# Side-chain changes in a nanobody against a Fusarium CFEM domain protein

The target is an extracellular membrane protein containing a CFEM domain, from the Fusarium oxysporum species complex. The binder is a nanobody of 123 residues, numbered sequentially along the chain rather than by an antibody scheme.

Target sequence: MQFLSLLVLLAPVASSCGDNTYRCKNPDKSTAEEQAVTTKICSSLGNGYCYCNHRAEWFCDTFGEDINKFKRSCEDQGENWYWVDC

Starting nanobody: QVQLVESGGGLAKPGGSLRLSCVATGTLSSKNTKGWYRQAPGKDRELVAEISSSGDTDYADSVKGRFTISRDDAKNAVYLQMSDLKSEDTAVYYCNIYDLRIIGGRRIVTEYWGQGTRVTVSS

Folding the sequences together gives this model.
């Protein structure tokens, strides 16, 4: 009996990143913590994800007001938190 | 003004090894993320490896277990040890640094790129 992982299904469905795609970063934090923060904020905005091959990371695909909401939410995580685009 | 200088590229045979070096001239903040990117002919540029100021690393799936990124902050340097090289590793390799400065509560992020060093893996 084999379960198809929900993570596997989500990963292949997400397309490459286009404009207005962002993730949170912090030079003092692990990649796993950066990803957890990015996922939390992106999900709270109801936005989709894309895989950024150039960065080897999942990014939040944002539109309209959510562009600035995502950026501010990254910075609100703490002093050294910032965002990058794909 | 910061400039990044890559070195260590060249010709290798499959299964071989190369060590890439990147040295930053000028002054970086203490808060920076360093990485290696590559671009093969006819392909998009892609991240190979990234290392945080705290030493945490992240790798592209295609290089995991074969490549190791490291940093030496005293020398303003980042390295890529490449082992078990394959023809698919043939590319120009670029050093990248995100440097974060906090001035008056504002985040100022500067991205630096090197000029690239060529790696060719052929039988």
């Amino acid at each position: 009996m084999q379960f198809l992982s929900l993570l596997v299904l989500l990963a292949p469905v997400a397309s490459s990143c286009g404009d207005n795609t962002y993730r949170c970063k912090n030079p003092d934090k692990s990649t796993a913590e950066e990803q957890a923060v990015t996922t939390k904020i992106c999900s709270s905005l109801g936005n989709g994800y894309c895989y950024c091959n150039h960065r080897a990371e999942w990014f939040c695909d944002t539109f309209g007001e959510d562009i600035n909401k995502f950026k501010r939410s990254c910075e609100d995580q703490g002093e050294n938190w910032y965002w990058v685009d794909c | 003004q910061v400039q990044l200088v890559e070195s260590g590229g060249g010709l290798a045979k499959p299964g071989g090894s190369l060590r890439l070096s990147c040295v930053a001239t000028g002054t970086l903040s203490s808060k920076n993320t360093k990485g290696w990117y590559r671009q093969a002919p006819g392909k998009d540029r892609e991240l190979v490896a990234e290392i945080s100021s705290s030493g945490d690393t992240d790798y592209a799936d295609s290089v995991k277990g074969r490549f190791t990124i490291s940093r030496d902050d005293a020398k303003n340097a980042v390295y890529l040890q490449m082992s078990d090289l394959k023809s698919e590793d043939t590319a120009v390799y670029y050093c990248n640094i995100y440097d974060l400065r906090i001035i008056g509560g504002r985040r100022i992020v500067t991205e630096y790129w090197g000029q690239g060093t060529r790696v060719t893996v052929s039988s």

All structures and binding effects described here are inferred by computation, not observed in experiments.

The starting design meets the target with all three CDRs. Lys31 of CDR1 forms a salt bridge with target Asp28. In CDR2, Ser53 and Ser54 hydrogen-bond to the backbone of target Pro27 and Asp28, and Glu50 pairs with target Lys25. In CDR3, Leu100 rests against target Pro27, Asn80 and Tyr82, Tyr98 and Glu111 engage target Arg55, and Arg107 bonds to the backbone around target Glu79. Framework Arg45 touches target His54.

## Ser52Met/Val109Phe

The Ser52Met/Val109Phe mutant is predicted to bind more weakly than the starting design, which remains the running best. Met52 in CDR2 spreads along target Pro27 to Ser30, which serine hardly reaches. Phe109 in CDR3 keeps valine's contact with target Tyr82 and adds Lys25, Pro27 and Val84. However, the binder's Glu50 loses its salt bridge to Lys25. The added bulk may displace useful contacts, though neither change can be blamed individually.

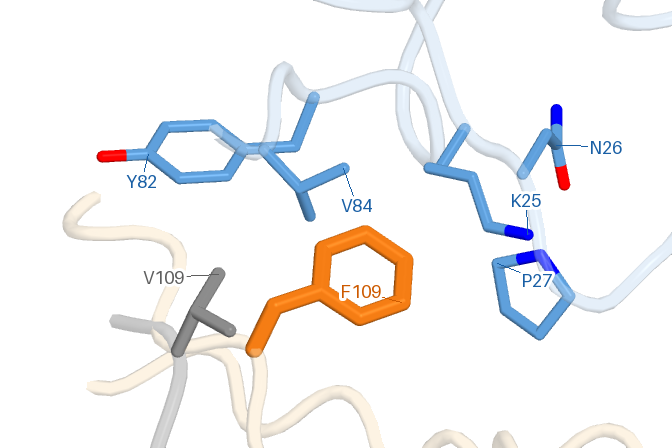
Val109Phe beside target Lys25, Pro27, Tyr82 and Val84, with the old side chain gray, the new one orange and target residues blue. Only one of the repeated predictions is pictured each time, with dashes for its possible hydrogen bonds; the text follows the consensus of the predictions, so the two can differ.

## Tyr98Glu

The expectation is that Tyr98Glu leaves binding about the same. In CDR3, tyrosine hydrogen-bonds to target Arg55 and touches Val84, whereas glutamate forms salt bridges with Lys25 and Arg55 and bonds to Tyr82. The binder's Glu50 meanwhile loses Lys25, so the new pairing may largely replace an old one. Tyr98 stays.

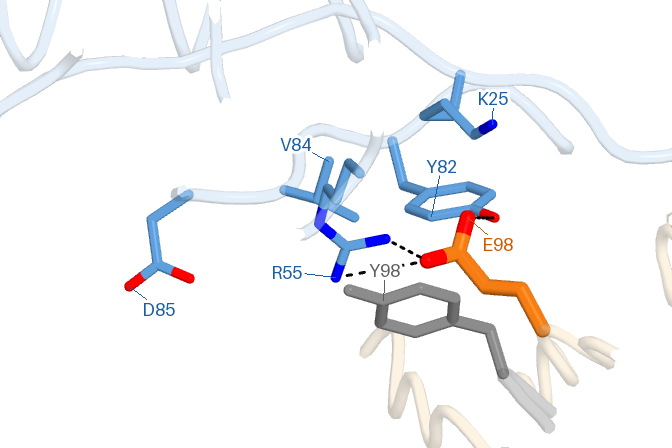
Tyr98Glu with target Lys25, Arg55, Tyr82 and Val84.

## Leu100Pro

The Leu100Pro mutant's modelled grip on the target is far looser than before, and the change is dropped. Leucine fits against target Pro27, Asn80 and Tyr82, but with proline no reliable complex emerges. Proline is shorter and restricts the backbone, and either property could upset CDR3.

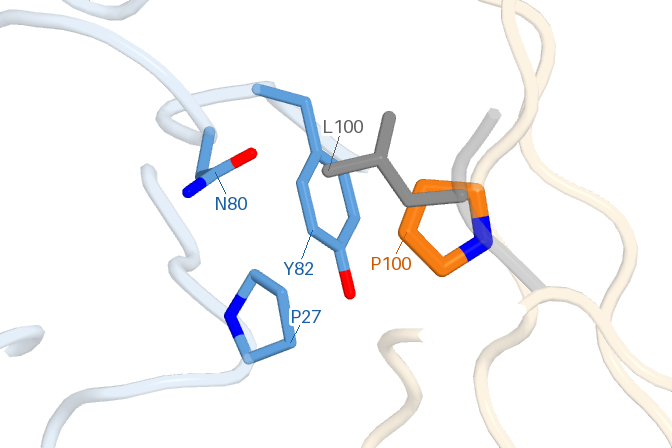
Leu100Pro with target Pro27, Asn80 and Tyr82.

## Lys31Tyr

With Lys31Tyr, the predicted interaction is undermined. The CDR1 lysine lies along target Pro27 and Asp28, pairing with the latter's carboxylate. Tyrosine retains only Pro27, and an uncharged ring apparently cannot make up for the salt bridge. Lys31 is kept.

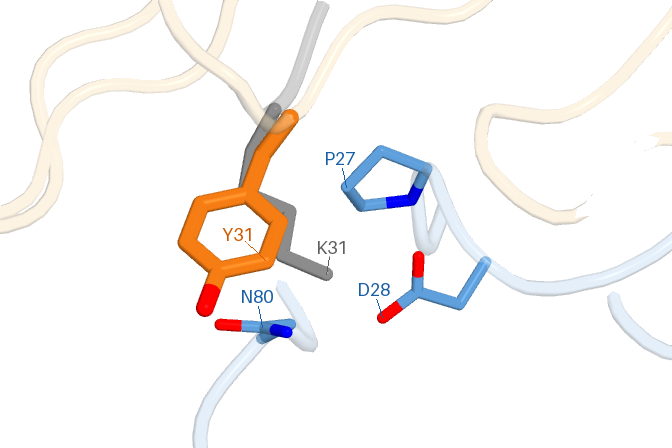
Lys31Tyr with target Pro27, Asp28 and Asn80.

## Ile102Arg

For Ile102Arg, computed affinity stays near that of the running best. Both CDR3 side chains lean on target Glu79. Arginine adds a hydrogen bond to its backbone but no salt bridge to its carboxylate, which may be why the charge brings little. The change is not adopted.

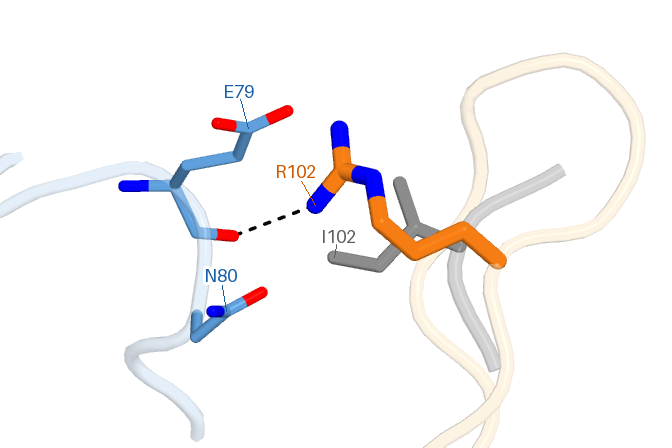
Ile102Arg with target Glu79 and Asn80.

## Lys31Thr

Lys31Thr is predicted to bind far more weakly than the running best and is discarded. The mutant cannot be placed on the target with confidence. Threonine has neither the reach nor the charge with which lysine engages target Pro27 and Asp28, a plausible cause of the loss.

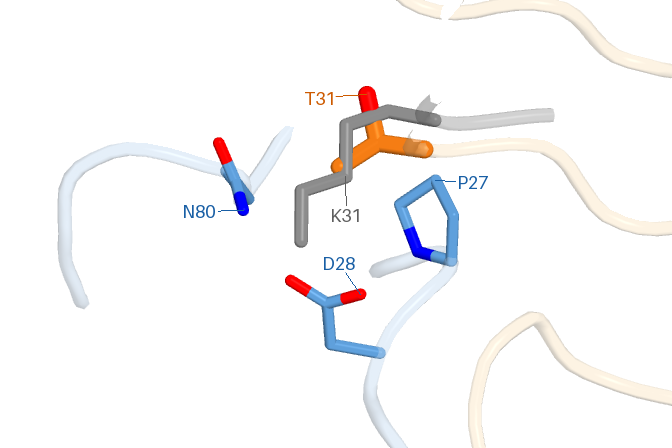
Lys31Thr with target Pro27, Asp28 and Asn80.

## Asp56Phe

Asp56Phe is expected to strengthen binding, and this mutant becomes the running best. The CDR2 aspartate only grazes target Ser30, while phenylalanine lies across Asp28, Lys29 and Ser30. The binder's Ser54 also settles against Asp28, and its Ile102 against Asn80. The ring probably helps by covering loop surface that was left open.

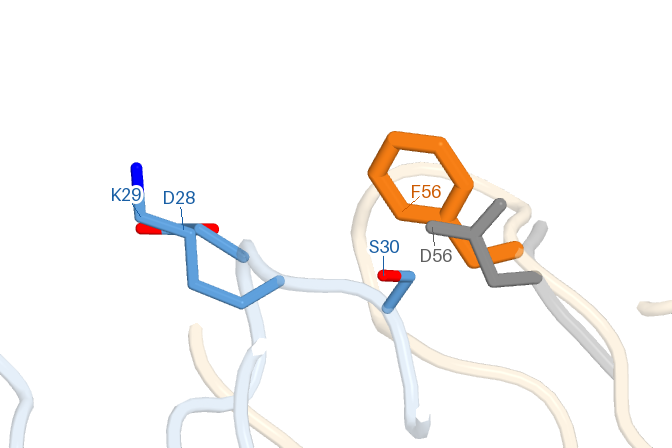
Asp56Phe with target Asp28, Lys29 and Ser30.

## Thr33Trp

The Thr33Trp mutant's predicted hold is far looser than that of the running best, so Thr33 remains. This CDR1 threonine just brushes target Lys25, Pro27 and Tyr82. Tryptophan presses on target Lys25, Pro27, Thr31 and Glu34, and hydrogen-bonds to Glu34 and the Asn26 backbone. These gains do not explain the result. Crowding is possible, since the binder's Ser53 loses its close fit to Pro27 and its Tyr98 leaves Lys25.

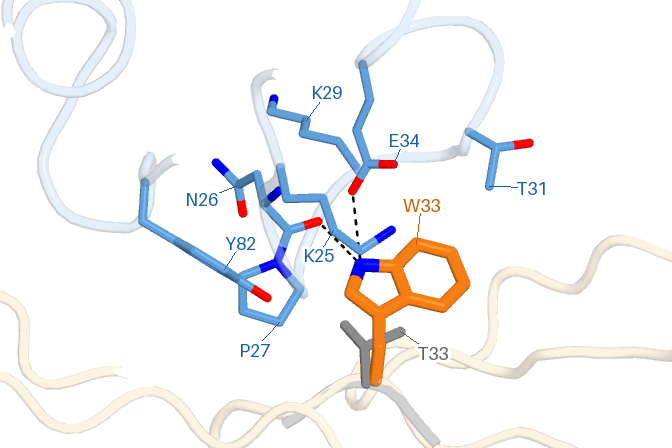
Thr33Trp with target Lys25, Asn26, Pro27, Thr31 and Glu34.

## Ser52Pro/Leu100Ser

Under Ser52Pro/Leu100Ser, the modelled interaction is severely undermined, and neither change is kept. No dependable binding arrangement is found. Serine cannot fill leucine's place against target Pro27, Asn80 and Tyr82, and proline may distort CDR2. Their separate effects are unknown.

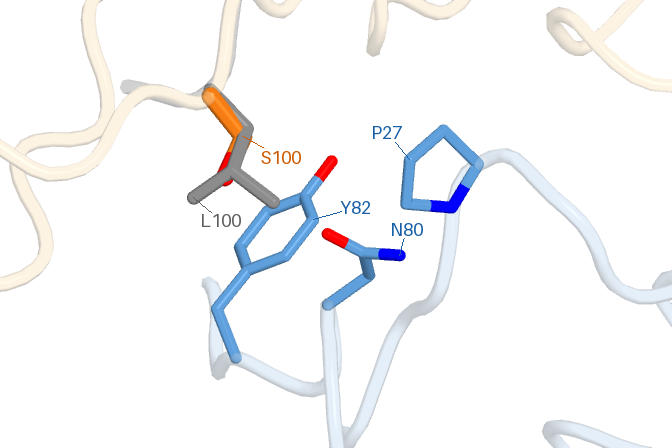
Leu100Ser with target Pro27, Asn80 and Tyr82.

## Ser52Asn/Arg107Lys

For Ser52Asn/Arg107Lys, predicted affinity improves over the running best, and both changes are carried forward. Where Ser52 makes only glancing contact, asparagine hydrogen-bonds to the backbone of target Pro27 and Lys29. Lys107 keeps arginine's bonds to the backbone of target Glu75, Gly78 and Trp81, and restores one to Glu79 that the running best lacks. Both side chains suit exposed carbonyl oxygens, but the credit cannot be divided between them.

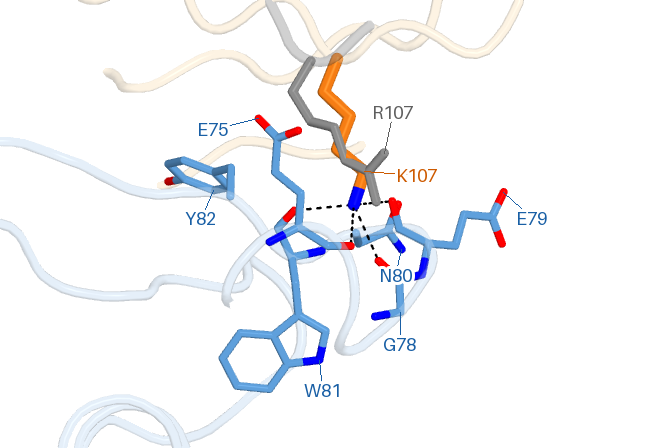
Arg107Lys with target Glu75, Gly78, Glu79 and Trp81.

## Lys31Pro

Lys31Pro gives weaker computed binding than the running best and is set aside. Lysine now touches target Asn80 as well as Pro27 and Asp28. Proline keeps Pro27 and Asn80 but gives up Asp28, and the binder's Ser54 loses a backbone bond to Pro27. The missing salt bridge is again a likely cause.

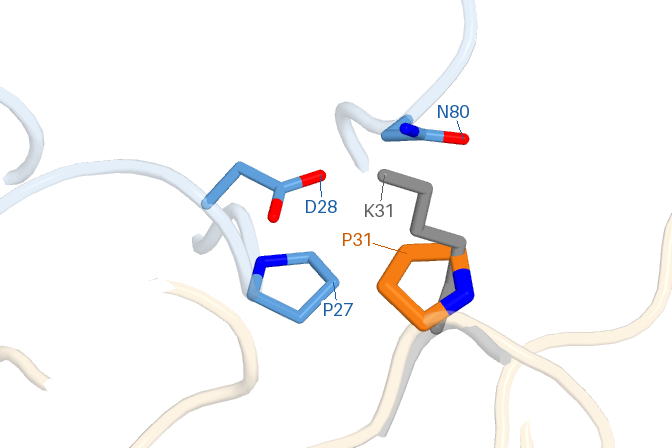
Lys31Pro with target Pro27, Asp28 and Asn80.

## Tyr98Leu

The prediction is that Tyr98Leu strengthens binding, making this mutant the running best. Tyrosine contacts target Lys25, Arg55 and Val84 and hydrogen-bonds to Arg55, while leucine touches only Lys25. Elsewhere, binder Asp58 gains a hydrogen bond to target Thr31. The contacts do not readily explain the improvement, although a smaller side chain may let the surfaces settle together.

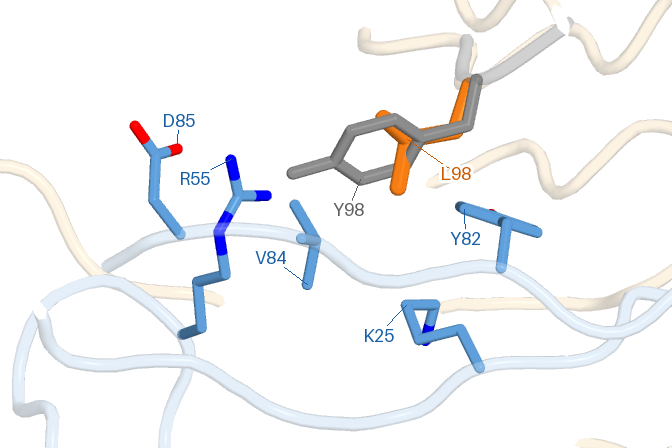
Tyr98Leu with target Lys25, Arg55, Tyr82 and Val84.

## Ser54Arg

The Ser54Arg mutant's expected grip is about as tight as before, and Ser54 is retained. The CDR2 serine hydrogen-bonds to target Asp28. Arginine stays against that residue but loses the bond and forms no salt bridge, so proximity to an acid seems insufficient for a gain.

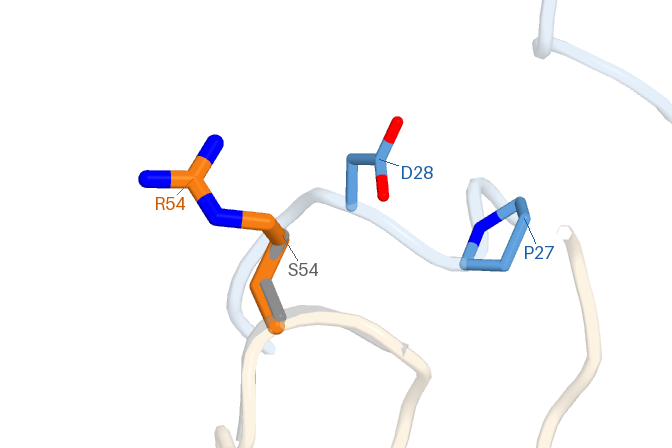
Ser54Arg with target Pro27 and Asp28.

## Leu100Gly

With Leu100Gly, the predicted interaction is greatly weakened, and leucine stays. Glycine makes no lasting contact in place of those with target Pro27, Asn80 and Tyr82. The binder's Arg45 also lets go of His54, and its Ile102 of Glu79. This suggests that the leucine helps seat the wider interface.

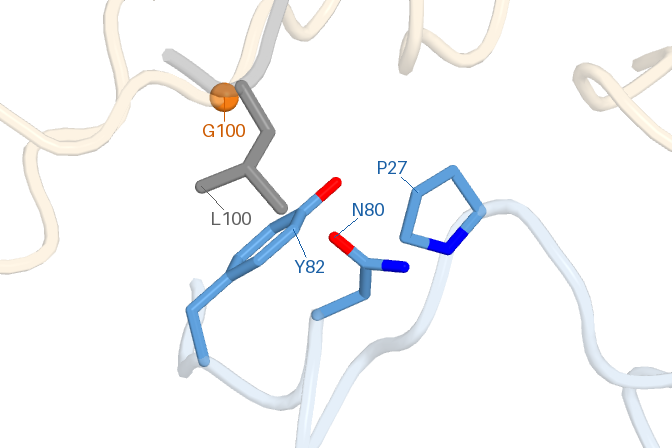
Leu100Gly with target Pro27, Asn80 and Tyr82.

## Ser53Thr

Ser53Thr roughly retains the computed affinity of the running best and is not adopted. Threonine loses serine's snug contact with target Pro27 but preserves the hydrogen bond between the two backbones. That bond needs no particular side chain, which may explain the tolerance in this part of CDR2.

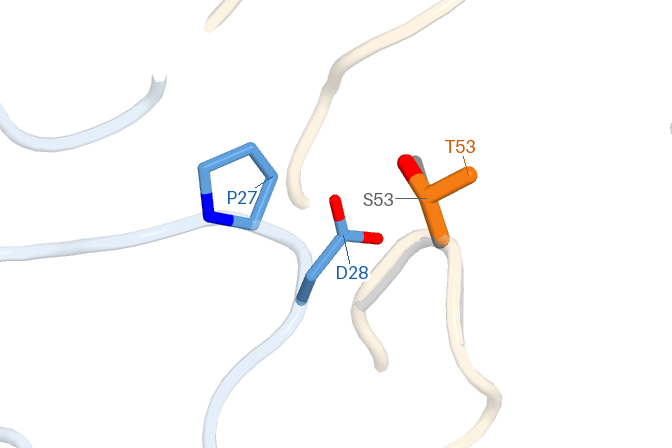
Ser53Thr with target Pro27 and Asp28.

## Leu98Ile/Leu100Glu

The Leu98Ile/Leu100Glu mutant is predicted to bind far more weakly, leaving the running best unchanged. Its position on the target is too uncertain for contacts to be read. Isoleucine reshapes the side chain that meets target Lys25, and glutamate brings charge to the largely nonpolar site by Pro27 and Tyr82. Earlier results make position 100 the likelier cause, but this pair does not isolate it.

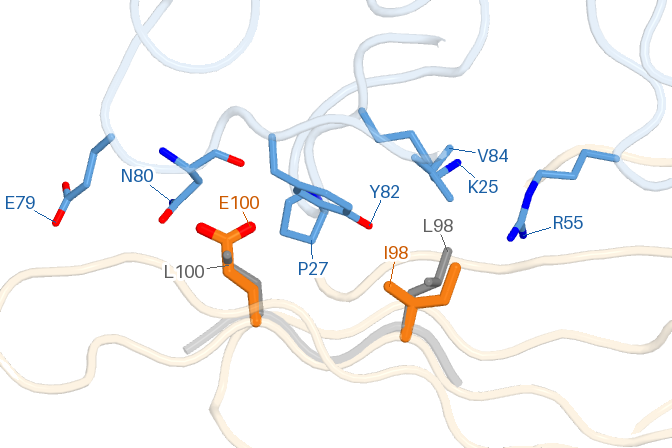
Leu98Ile/Leu100Glu laid onto the earlier design's pose, with target Lys25, Pro27, Asn80 and Tyr82.

## Lys31Leu

Lys31Leu is expected to weaken binding and is not carried forward. Leucine preserves the contacts with target Pro27 and Asn80 but cannot pair with Asp28. The binder's Arg45 also loses His54, and its Asp58 loses the bond to target Thr31. Hydrocarbon alone appears to reproduce only part of lysine's role.

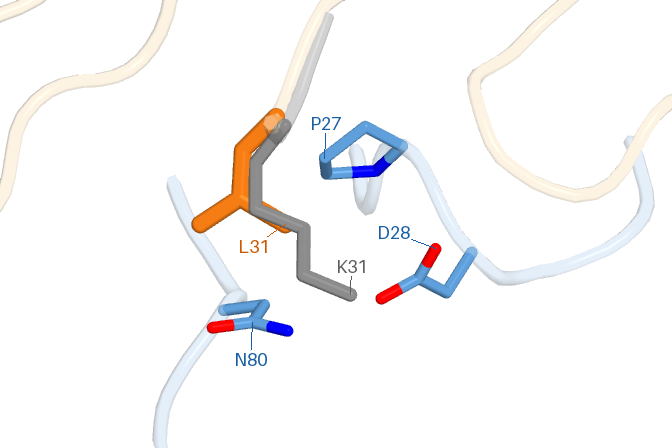
Lys31Leu with target Pro27, Asp28 and Asn80.

## Lys31Arg/Leu98Asp

The Lys31Arg/Leu98Asp mutant's modelled grip is far looser than that of the running best, and both changes are dropped. Arg31 keeps the positive charge but leaves target Pro27 and Asp28, pairing with Glu79 and bonding to Asn80. Asp98 gives up Lys25 and only skims Arg55, Tyr82 and Val84. Framework Arg45 and Trp113 both lose target His54. Either change could be responsible.

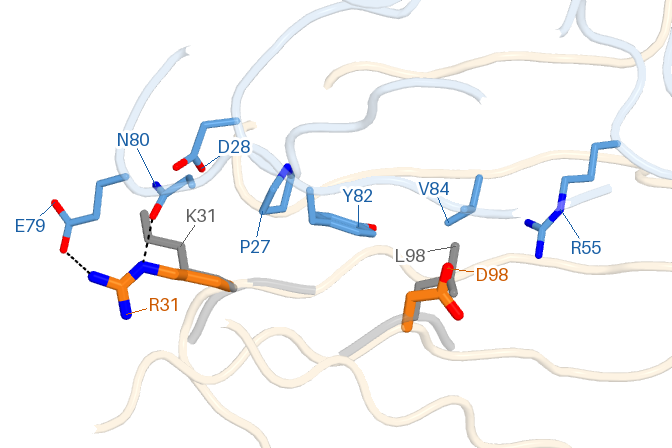
Lys31Arg/Leu98Asp with target Pro27, Asp28, Arg55, Glu79, Asn80 and Tyr82.

## The resulting design

The best design overall carries Ser52Asn/Asp56Phe/Tyr98Leu/Arg107Lys. It is predicted to bind far better than the starting nanobody, with a confidently modelled interface.

Final nanobody: QVQLVESGGGLAKPGGSLRLSCVATGTLSSKNTKGWYRQAPGKDRELVAEINSSGFTDYADSVKGRFTISRDDAKNAVYLQMSDLKSEDTAVYYCNILDLRIIGGRKIVTEYWGQGTRVTVSS

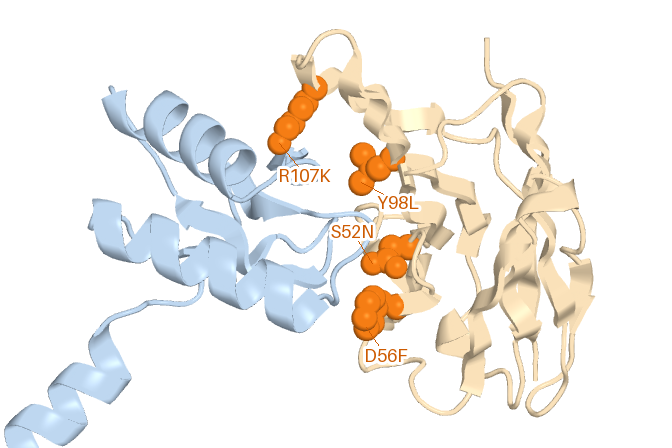
The whole final complex, with the target pale blue, the binder pale orange and the side chains that differ from the start as orange spheres.

## What the target wants from a binder

The predictions favor a binder that holds the target's Pro27 loop from several sides. Leucine at binder position 100 joins Pro27 to Asn80 and Tyr82, and lysine at 31 pairs with Asp28. Every mutant replacing either fares worse. Phenylalanine at 56 suits the surface from Asp28 to Ser30, and leucine is preferred to tyrosine at 98, beside Lys25. Asparagine at 52 and lysine at 107, favored as a pair, donate hydrogen bonds to the target's backbone.

Around these positions, the favored model keeps salt bridges from binder Glu50 to Lys25 and from Glu111 to Arg55, with the framework resting against target His54. Positions 53, 54 and 102 tolerate the changes tried without gaining from them.

The predictions argue against shortening Leu100, removing the charge at 31, placing tryptophan at 33 or combining bulky residues at 52 and 109. Additional contacts or charges do not by themselves improve predicted binding to this target.